Scientist: The target is a STAS/SEC14 domain-containing protein from Gammaproteobacteria: MFRVEKQGENHLYIELDGQMDSEQMEVALNEFILLAQGIEKGTMLYEIASFHFPSFSAIGIKLSKLPTLFSLIGKFRKAAVLTDETWLQKVSEIEGLLIPGLDIEAFPLDEKAAAEAWLAAE

The starting nanobody, numbered sequentially, is: QLQLVESGGGLVQAGGSLRLSCTASGSSYRMGWFRQGPGKEREFVAYIRLSKGTTYYADSVKGRFTISRDNAKNTLYLQMNSLKSEDTAVYYCAARPPFDLYKKVWGKGTRVTVSS

Colleague: All structures here, and all verdicts on whether binding rises, falls or holds, are computed rather than measured.

Scientist: How does the binder fare with p.Arg30Thr and p.Thr54Gln? Its Arg30 forms a salt bridge with target Glu105, hydrogen-bonds to the Ala106 backbone and rests against Phe107. Its Thr54 has no lasting contact.

Colleague: It probably falls far below the starting design, which remains our reference. No reliable pose emerges. I suspect the loss of arginine's contacts, though the two substitutions aren't separated.

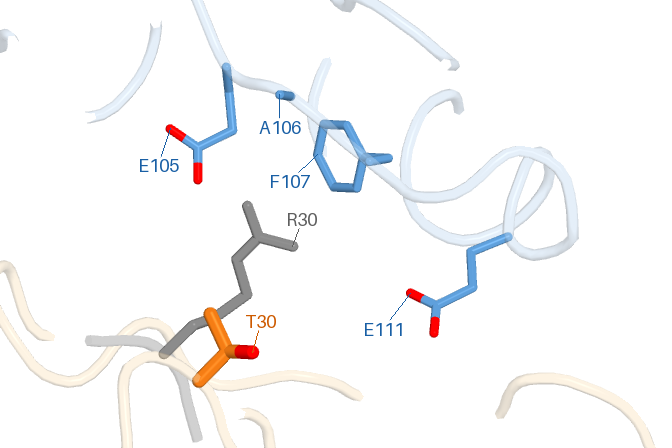
The p.Arg30Thr site, with the old side chain gray, the new one orange, and target Glu105, Ala106 and Phe107 blue. In every panel, a dashed line is a polar contact in that particular model; the text follows the consensus of the predictions, so the two can differ.

Scientist: Binder Lys104 pairs with target Glu111. Would p.Lys104Arg lose grip?

Colleague: No, its predicted grip tightens, making this the reference. Arginine bridges to both Asp110 and Glu111 on the target, and its broader charged group may help in this setting. Binder Leu101 also shifts from target Glu93 to Thr86.

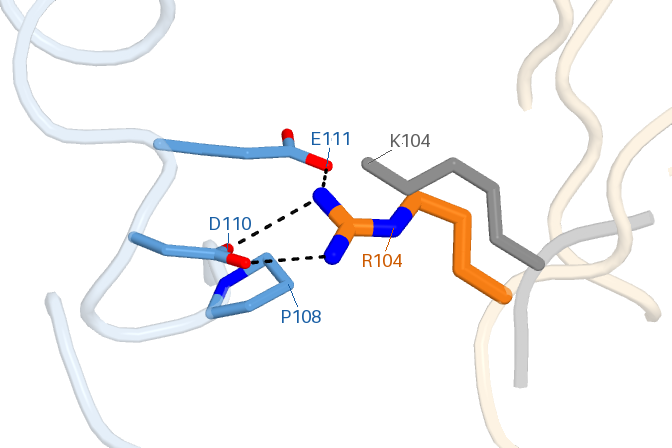
Binder p.Lys104Arg beside target Asp110 and Glu111.

Scientist: What's the likely effect of p.Leu101Lys? The leucine lies against target Thr86 and Lys90.

Colleague: A predicted loss in binding. The lysine touches target Glu93 instead, while binder Arg96 loses its salt bridge to that residue. The two positive side chains may compete for one acid.

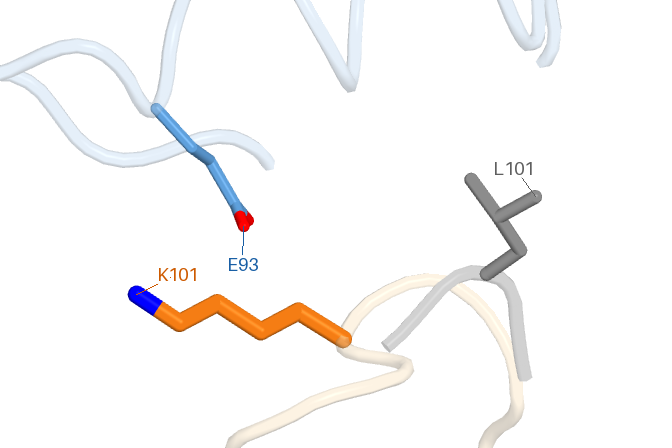
Binder p.Leu101Lys near target Glu93, with the old binder overlaid on the new pose.

Scientist: Binder Tyr29 hydrogen-bonds to target Glu95 and Glu105. How does p.Tyr29Asn compare?

Colleague: It probably matches the reference, which stays. Asparagine only grazes target Glu93, and binder Arg49 loses its bridge to target Glu95, so the lost contacts seem dispensable here.

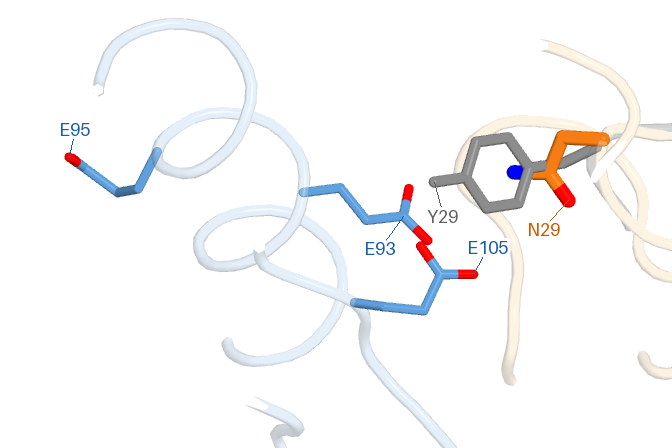
Binder p.Tyr29Asn with target Glu93, Glu95 and Glu105.

Scientist: Would p.Tyr29Arg with p.Tyr56Val loosen the hold? Besides that same tyrosine, this replaces a ring lying against target Phe107, Ala117 and Trp118.

Colleague: Yes, a looser hold is expected. Arginine forms salt bridges with target Glu93 and Glu105, but valine misses Phe107, and binder Tyr47 loses target Glu111. The new charge pairs may not repay those losses.

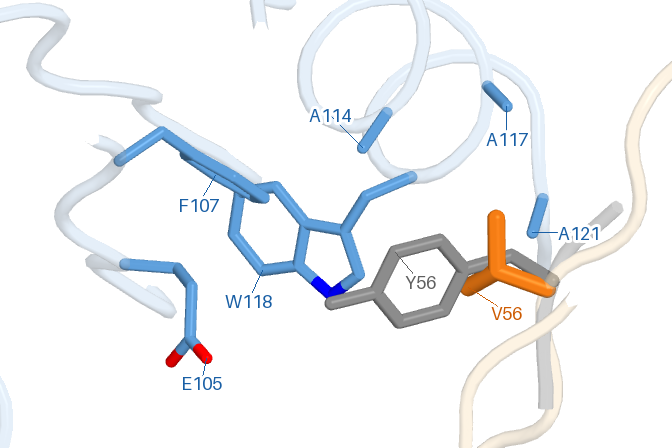
Binder p.Tyr56Val facing target Phe107, Ala117 and Trp118.

Scientist: What should p.Arg49Tyr with p.Phe99Leu do? The arginine bridges to target Glu95, Asp103 and Glu105, and the phenylalanine's backbone hydrogen-bonds to target Glu93.

Colleague: Binding is expected to weaken. Tyrosine hydrogen-bonds to target Glu105 and touches Trp118, while leucine has no stable partner. Removing a positive charge from an acidic cluster is a plausible cause, but either substitution could contribute.

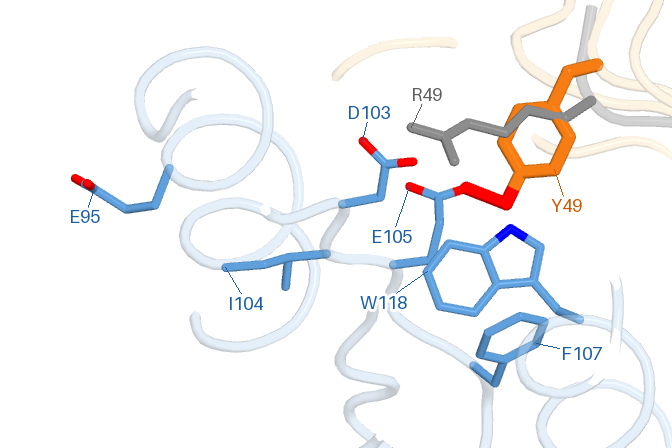
Binder p.Arg49Tyr among target Glu95, Asp103, Glu105 and Trp118.

Scientist: Evaluate p.Lys52Ser with p.Arg104Thr. The lysine pairs with target Asp103, the arginine with target Asp110 and Glu111.

Colleague: This design probably underperforms the reference by a wide margin. Its pose is too uncertain to describe, but stripping positive partners from two acidic patches at once could explain the drop.

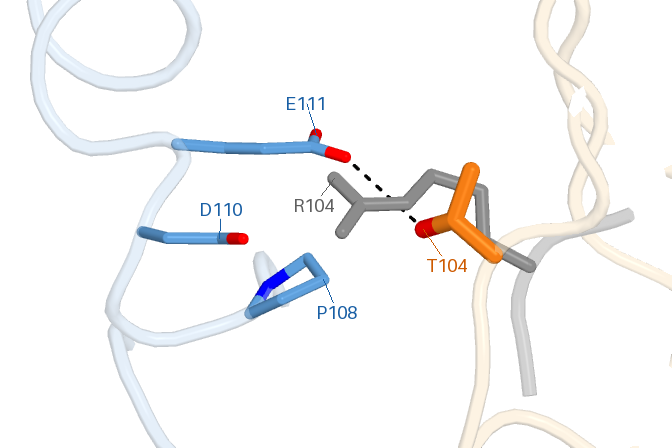
The p.Arg104Thr site with target Pro108, Asp110 and Glu111.

Scientist: Would p.Arg96Tyr with p.Leu101Gly cost grip? The arginine bridges to target Glu93, and the leucine contacts target Thr86 and Lys90.

Colleague: Yes, the modelled grip loosens. Tyrosine meets target Pro108 and hydrogen-bonds to Glu111, but glycine only brushes the target, and binder Tyr29 loses target Glu105. Glycine's missing bulk and added flexibility may matter, though its effect isn't isolated.

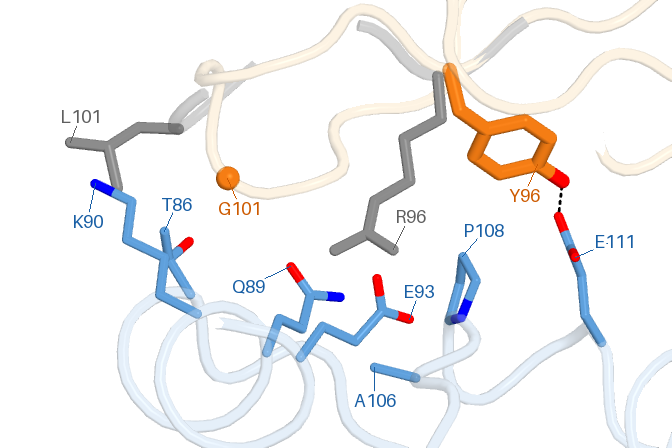
Binder p.Arg96Tyr and p.Leu101Gly with target Thr86, Lys90, Glu93, Pro108 and Glu111.

Scientist: What's the likely effect of p.Tyr56Phe with p.Arg96His? The tyrosine sits on target Phe107, Ala117 and Trp118, and the arginine pairs with target Glu93.

Colleague: A predicted gain in binding, and both enter the reference. Phenylalanine keeps the ring's contacts and adds target Ala114, while histidine touches target Pro108 and hydrogen-bonds to Glu111. The hydrophobic patch may prefer a ring without a hydroxyl, but the gain belongs to the pair.

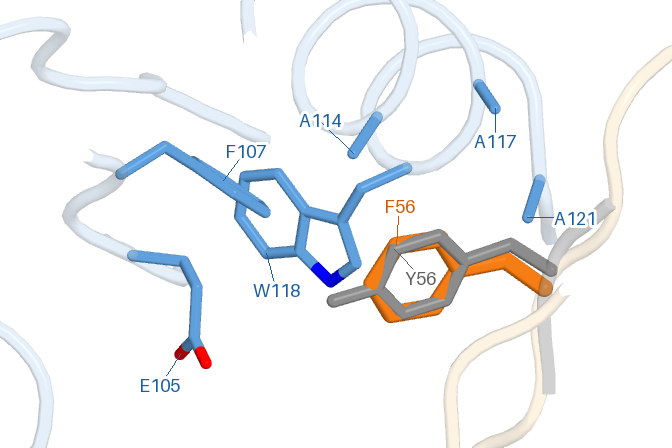
Binder p.Tyr56Phe against target Phe107, Ala114, Ala117 and Trp118.

Scientist: Binder Tyr102 touches target Thr86, and its backbone hydrogen-bonds to target Gln89. How does p.Tyr102Asn compare?

Colleague: It probably outperforms the reference, and replaces it. Asparagine hydrogen-bonds to the target's Asp84 backbone and to Gln89. Binder Phe99 and Asp100 also gain contacts with target Glu93 and Thr86, respectively. A compact polar side chain may let the whole loop settle better.

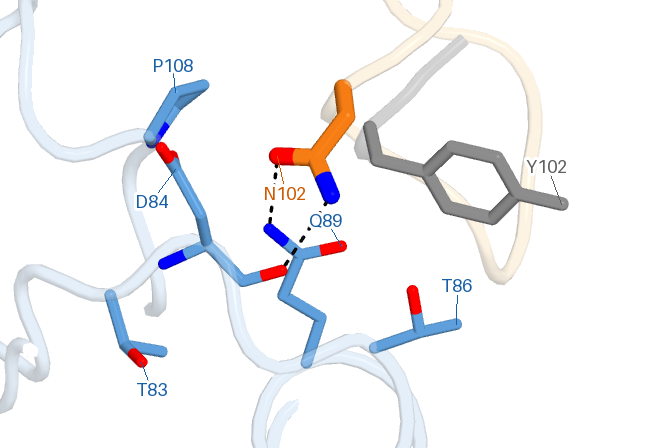
Binder p.Tyr102Asn near target Asp84, Thr86 and Gln89.

Scientist: Would p.Tyr47His lose grip? The tyrosine hydrogen-bonds to target Glu111 and presses against both it and Ala114.

Colleague: Yes, its grip is predicted to slacken. Histidine keeps the hydrogen bond but loses the packing, and binder Arg30 and Arg49 each lose a salt bridge. The larger ring apparently supplies a fit that the bond alone cannot.

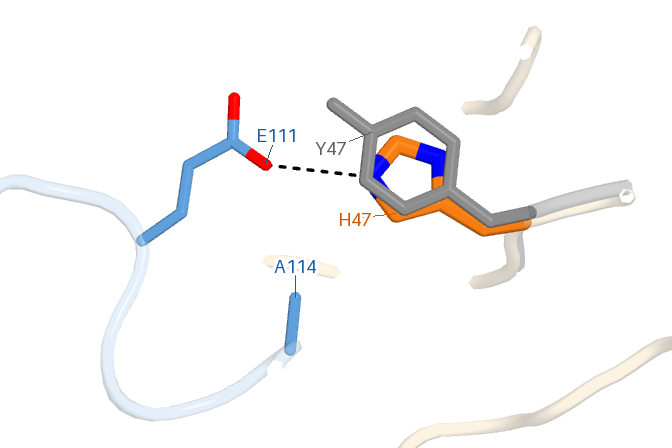
Binder p.Tyr47His beside target Glu111 and Ala114.

Scientist: Binder Phe56 covers target Phe107, Ala114, Ala117 and Trp118. What would p.Phe56Leu do?

Colleague: It is predicted to reduce binding. Leucine retains the contacts on the target helix but misses Phe107 on the strand. Hydrophobicity alone seems insufficient without a ring's reach.

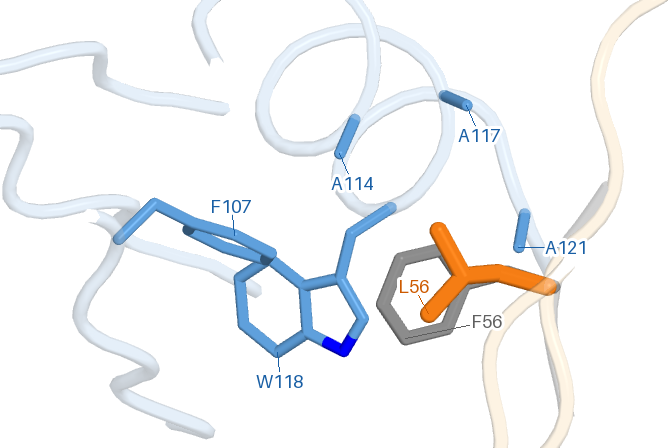
Binder p.Phe56Leu facing target Phe107, Ala114, Ala117 and Trp118.

Scientist: Evaluate p.His96Ser. The histidine touches target Pro108 and hydrogen-bonds to Glu111.

Colleague: It probably ties with the reference, so histidine stays. Serine makes no persistent contact, suggesting that histidine's contacts add little. That hints, without proving it, that phenylalanine mattered more in their joint gain.

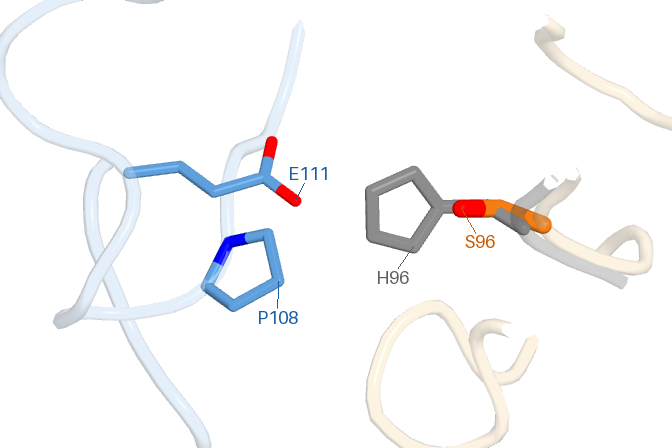
Binder p.His96Ser with target Pro108 and Glu111.

Scientist: Binder Pro98 only skims target Glu93. Would p.Pro98Tyr weaken the hold?

Colleague: No, the computed hold is about the same. Tyrosine also just skims that glutamate, so its extra bulk seems to go unused.

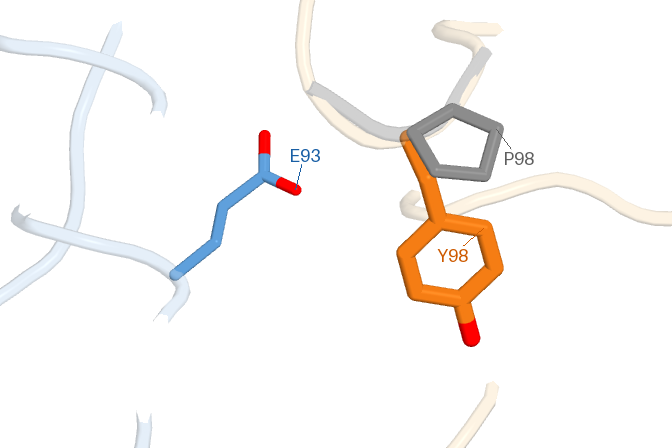
Binder p.Pro98Tyr near target Glu93.

Scientist: And the likely effect of p.Pro98Lys, at that same glancing contact?

Colleague: Likely no real change, and proline remains. Lysine hardly meets target Glu93 and forms no salt bridge. Simply placing a positive charge near an acid appears insufficient.

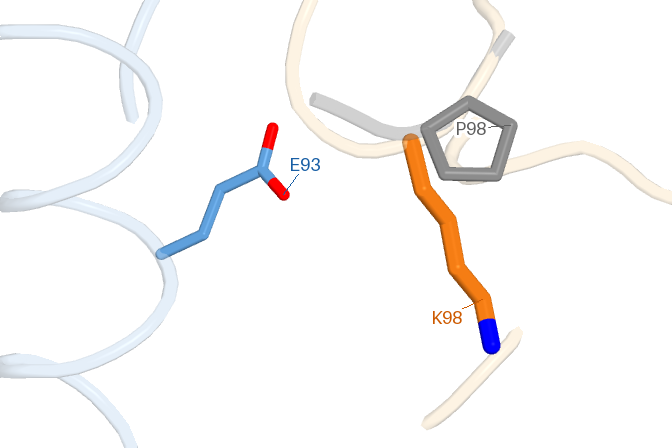
Binder p.Pro98Lys near target Glu93.

Scientist: How does p.Phe56Asp compare, replacing the ring that spans target Phe107 and the neighboring helix?

Colleague: It probably trails the reference. Aspartate touches target Ala117 and Trp118 but loses Phe107 and Ala114. A short, charged side chain presumably suits this nonpolar patch poorly.

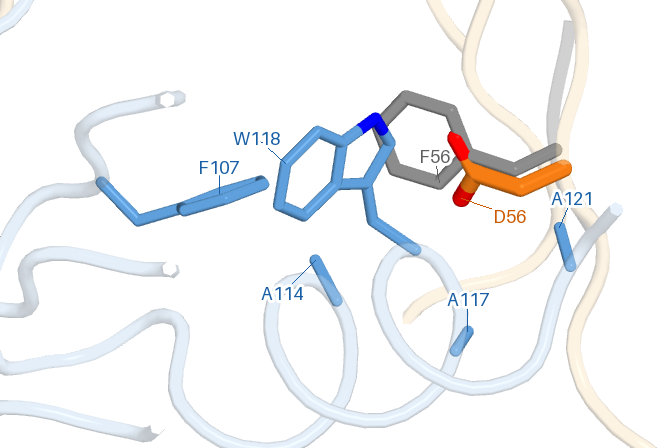
Binder p.Phe56Asp with target Phe107, Ala114, Ala117 and Trp118.

Scientist: Would p.Phe56Trp lose grip on that same patch?

Colleague: No, its expected grip is about level, and phenylalanine stays. Tryptophan covers target Phe107, Ala117 and Trp118 and hydrogen-bonds to the Ala114 backbone. Binder Arg30 and Arg49 each lose a salt bridge, as they do with leucine or aspartate here, so aromatic coverage better explains the difference between these designs.

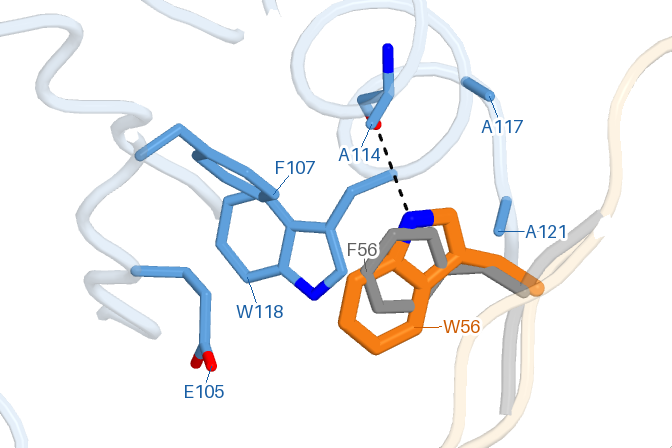
Binder p.Phe56Trp against target Phe107, Ala114, Ala117 and Trp118.

Scientist: What about p.Tyr29Phe with p.Tyr47Arg? Binder Tyr29 now touches target Glu93 and hydrogen-bonds to Glu105. Binder Tyr47 bonds to target Glu111 and lies against it and Ala114.

Colleague: A large loss in binding is predicted. Phenylalanine keeps only target Glu93, and arginine bridges to target Glu111 without the ring's packing. Binder Arg30 also loses target Phe107 and Glu111. The earlier single substitutions point toward position 47, though both could contribute.

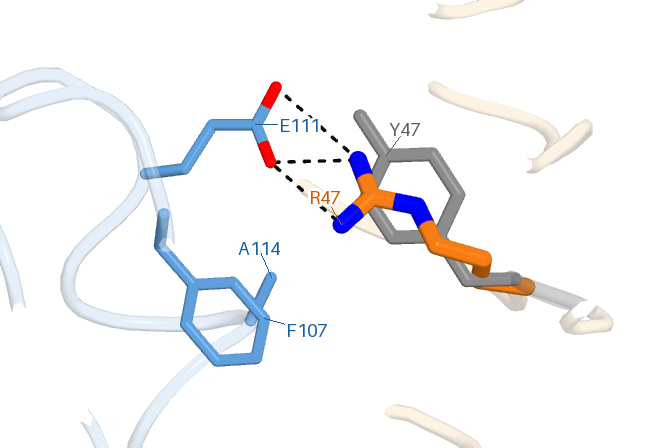
Binder p.Tyr47Arg beside target Phe107, Glu111 and Ala114.

Scientist: Binder Arg104 pairs with target Asp110 and Glu111. Evaluate p.Arg104Lys.

Colleague: It probably matches the reference, which keeps arginine. Lysine bridges only to target Glu111. Arginine's earlier advantage may depend on the surrounding sequence; the contacts don't explain why.

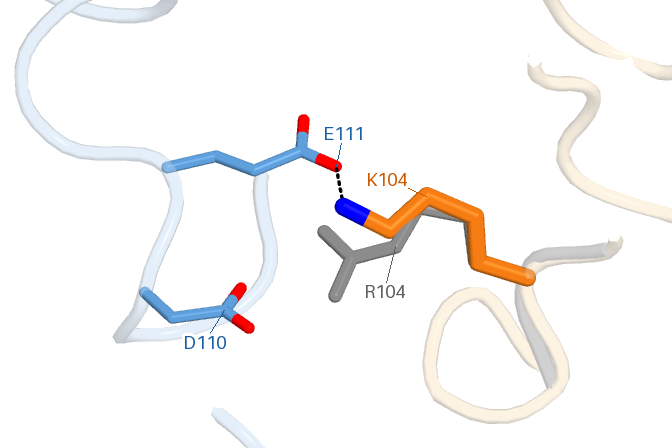
Binder p.Arg104Lys with target Asp110 and Glu111.

Scientist: Which design ranks highest overall?

Colleague: The one carrying p.Tyr56Phe, p.Arg96His, p.Tyr102Asn and p.Lys104Arg: QLQLVESGGGLVQAGGSLRLSCTASGSSYRMGWFRQGPGKEREFVAYIRLSKGTTFYADSVKGRFTISRDNAKNTLYLQMNSLKSEDTAVYYCAAHPPFDLNKRVWGKGTRVTVSS

It is predicted to be far better than the start, with moderate confidence in its modelled interface.

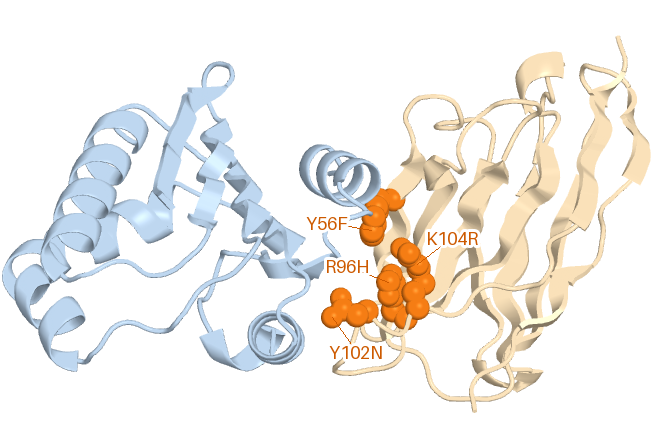
The final complex, with the target pale blue, the binder pale orange and side chains that differ from the start as orange spheres.

Scientist: What does this target want from a binder?

Colleague: The predictions favor positive side chains facing its acids and aromatic rings on its nonpolar surface. Binder Arg30, Arg49 and Lys52 together meet target Glu95, Asp103, Glu105 and Glu111, while binder position 104 takes arginine or, in the final setting, lysine. Designs removing those charges fare worse, though always alongside another substitution.

At binder position 56, phenylalanine or tryptophan is favored to span target Phe107 and Trp118. Position 47 suits tyrosine, which both packs and hydrogen-bonds, and position 102 suits a compact asparagine reaching target Asp84 and Gln89. Binder Phe34 and Phe44 also contact the target but are untested. Positions 29, 96 and 98 tolerate the single substitutions tried.

The predictions argue against nonaromatic residues at binder position 56, histidine or arginine at 47, and lysine or perhaps glycine in place of Leu101. Even on this acidic surface, they do not favor adding positive charge at the expense of existing packing.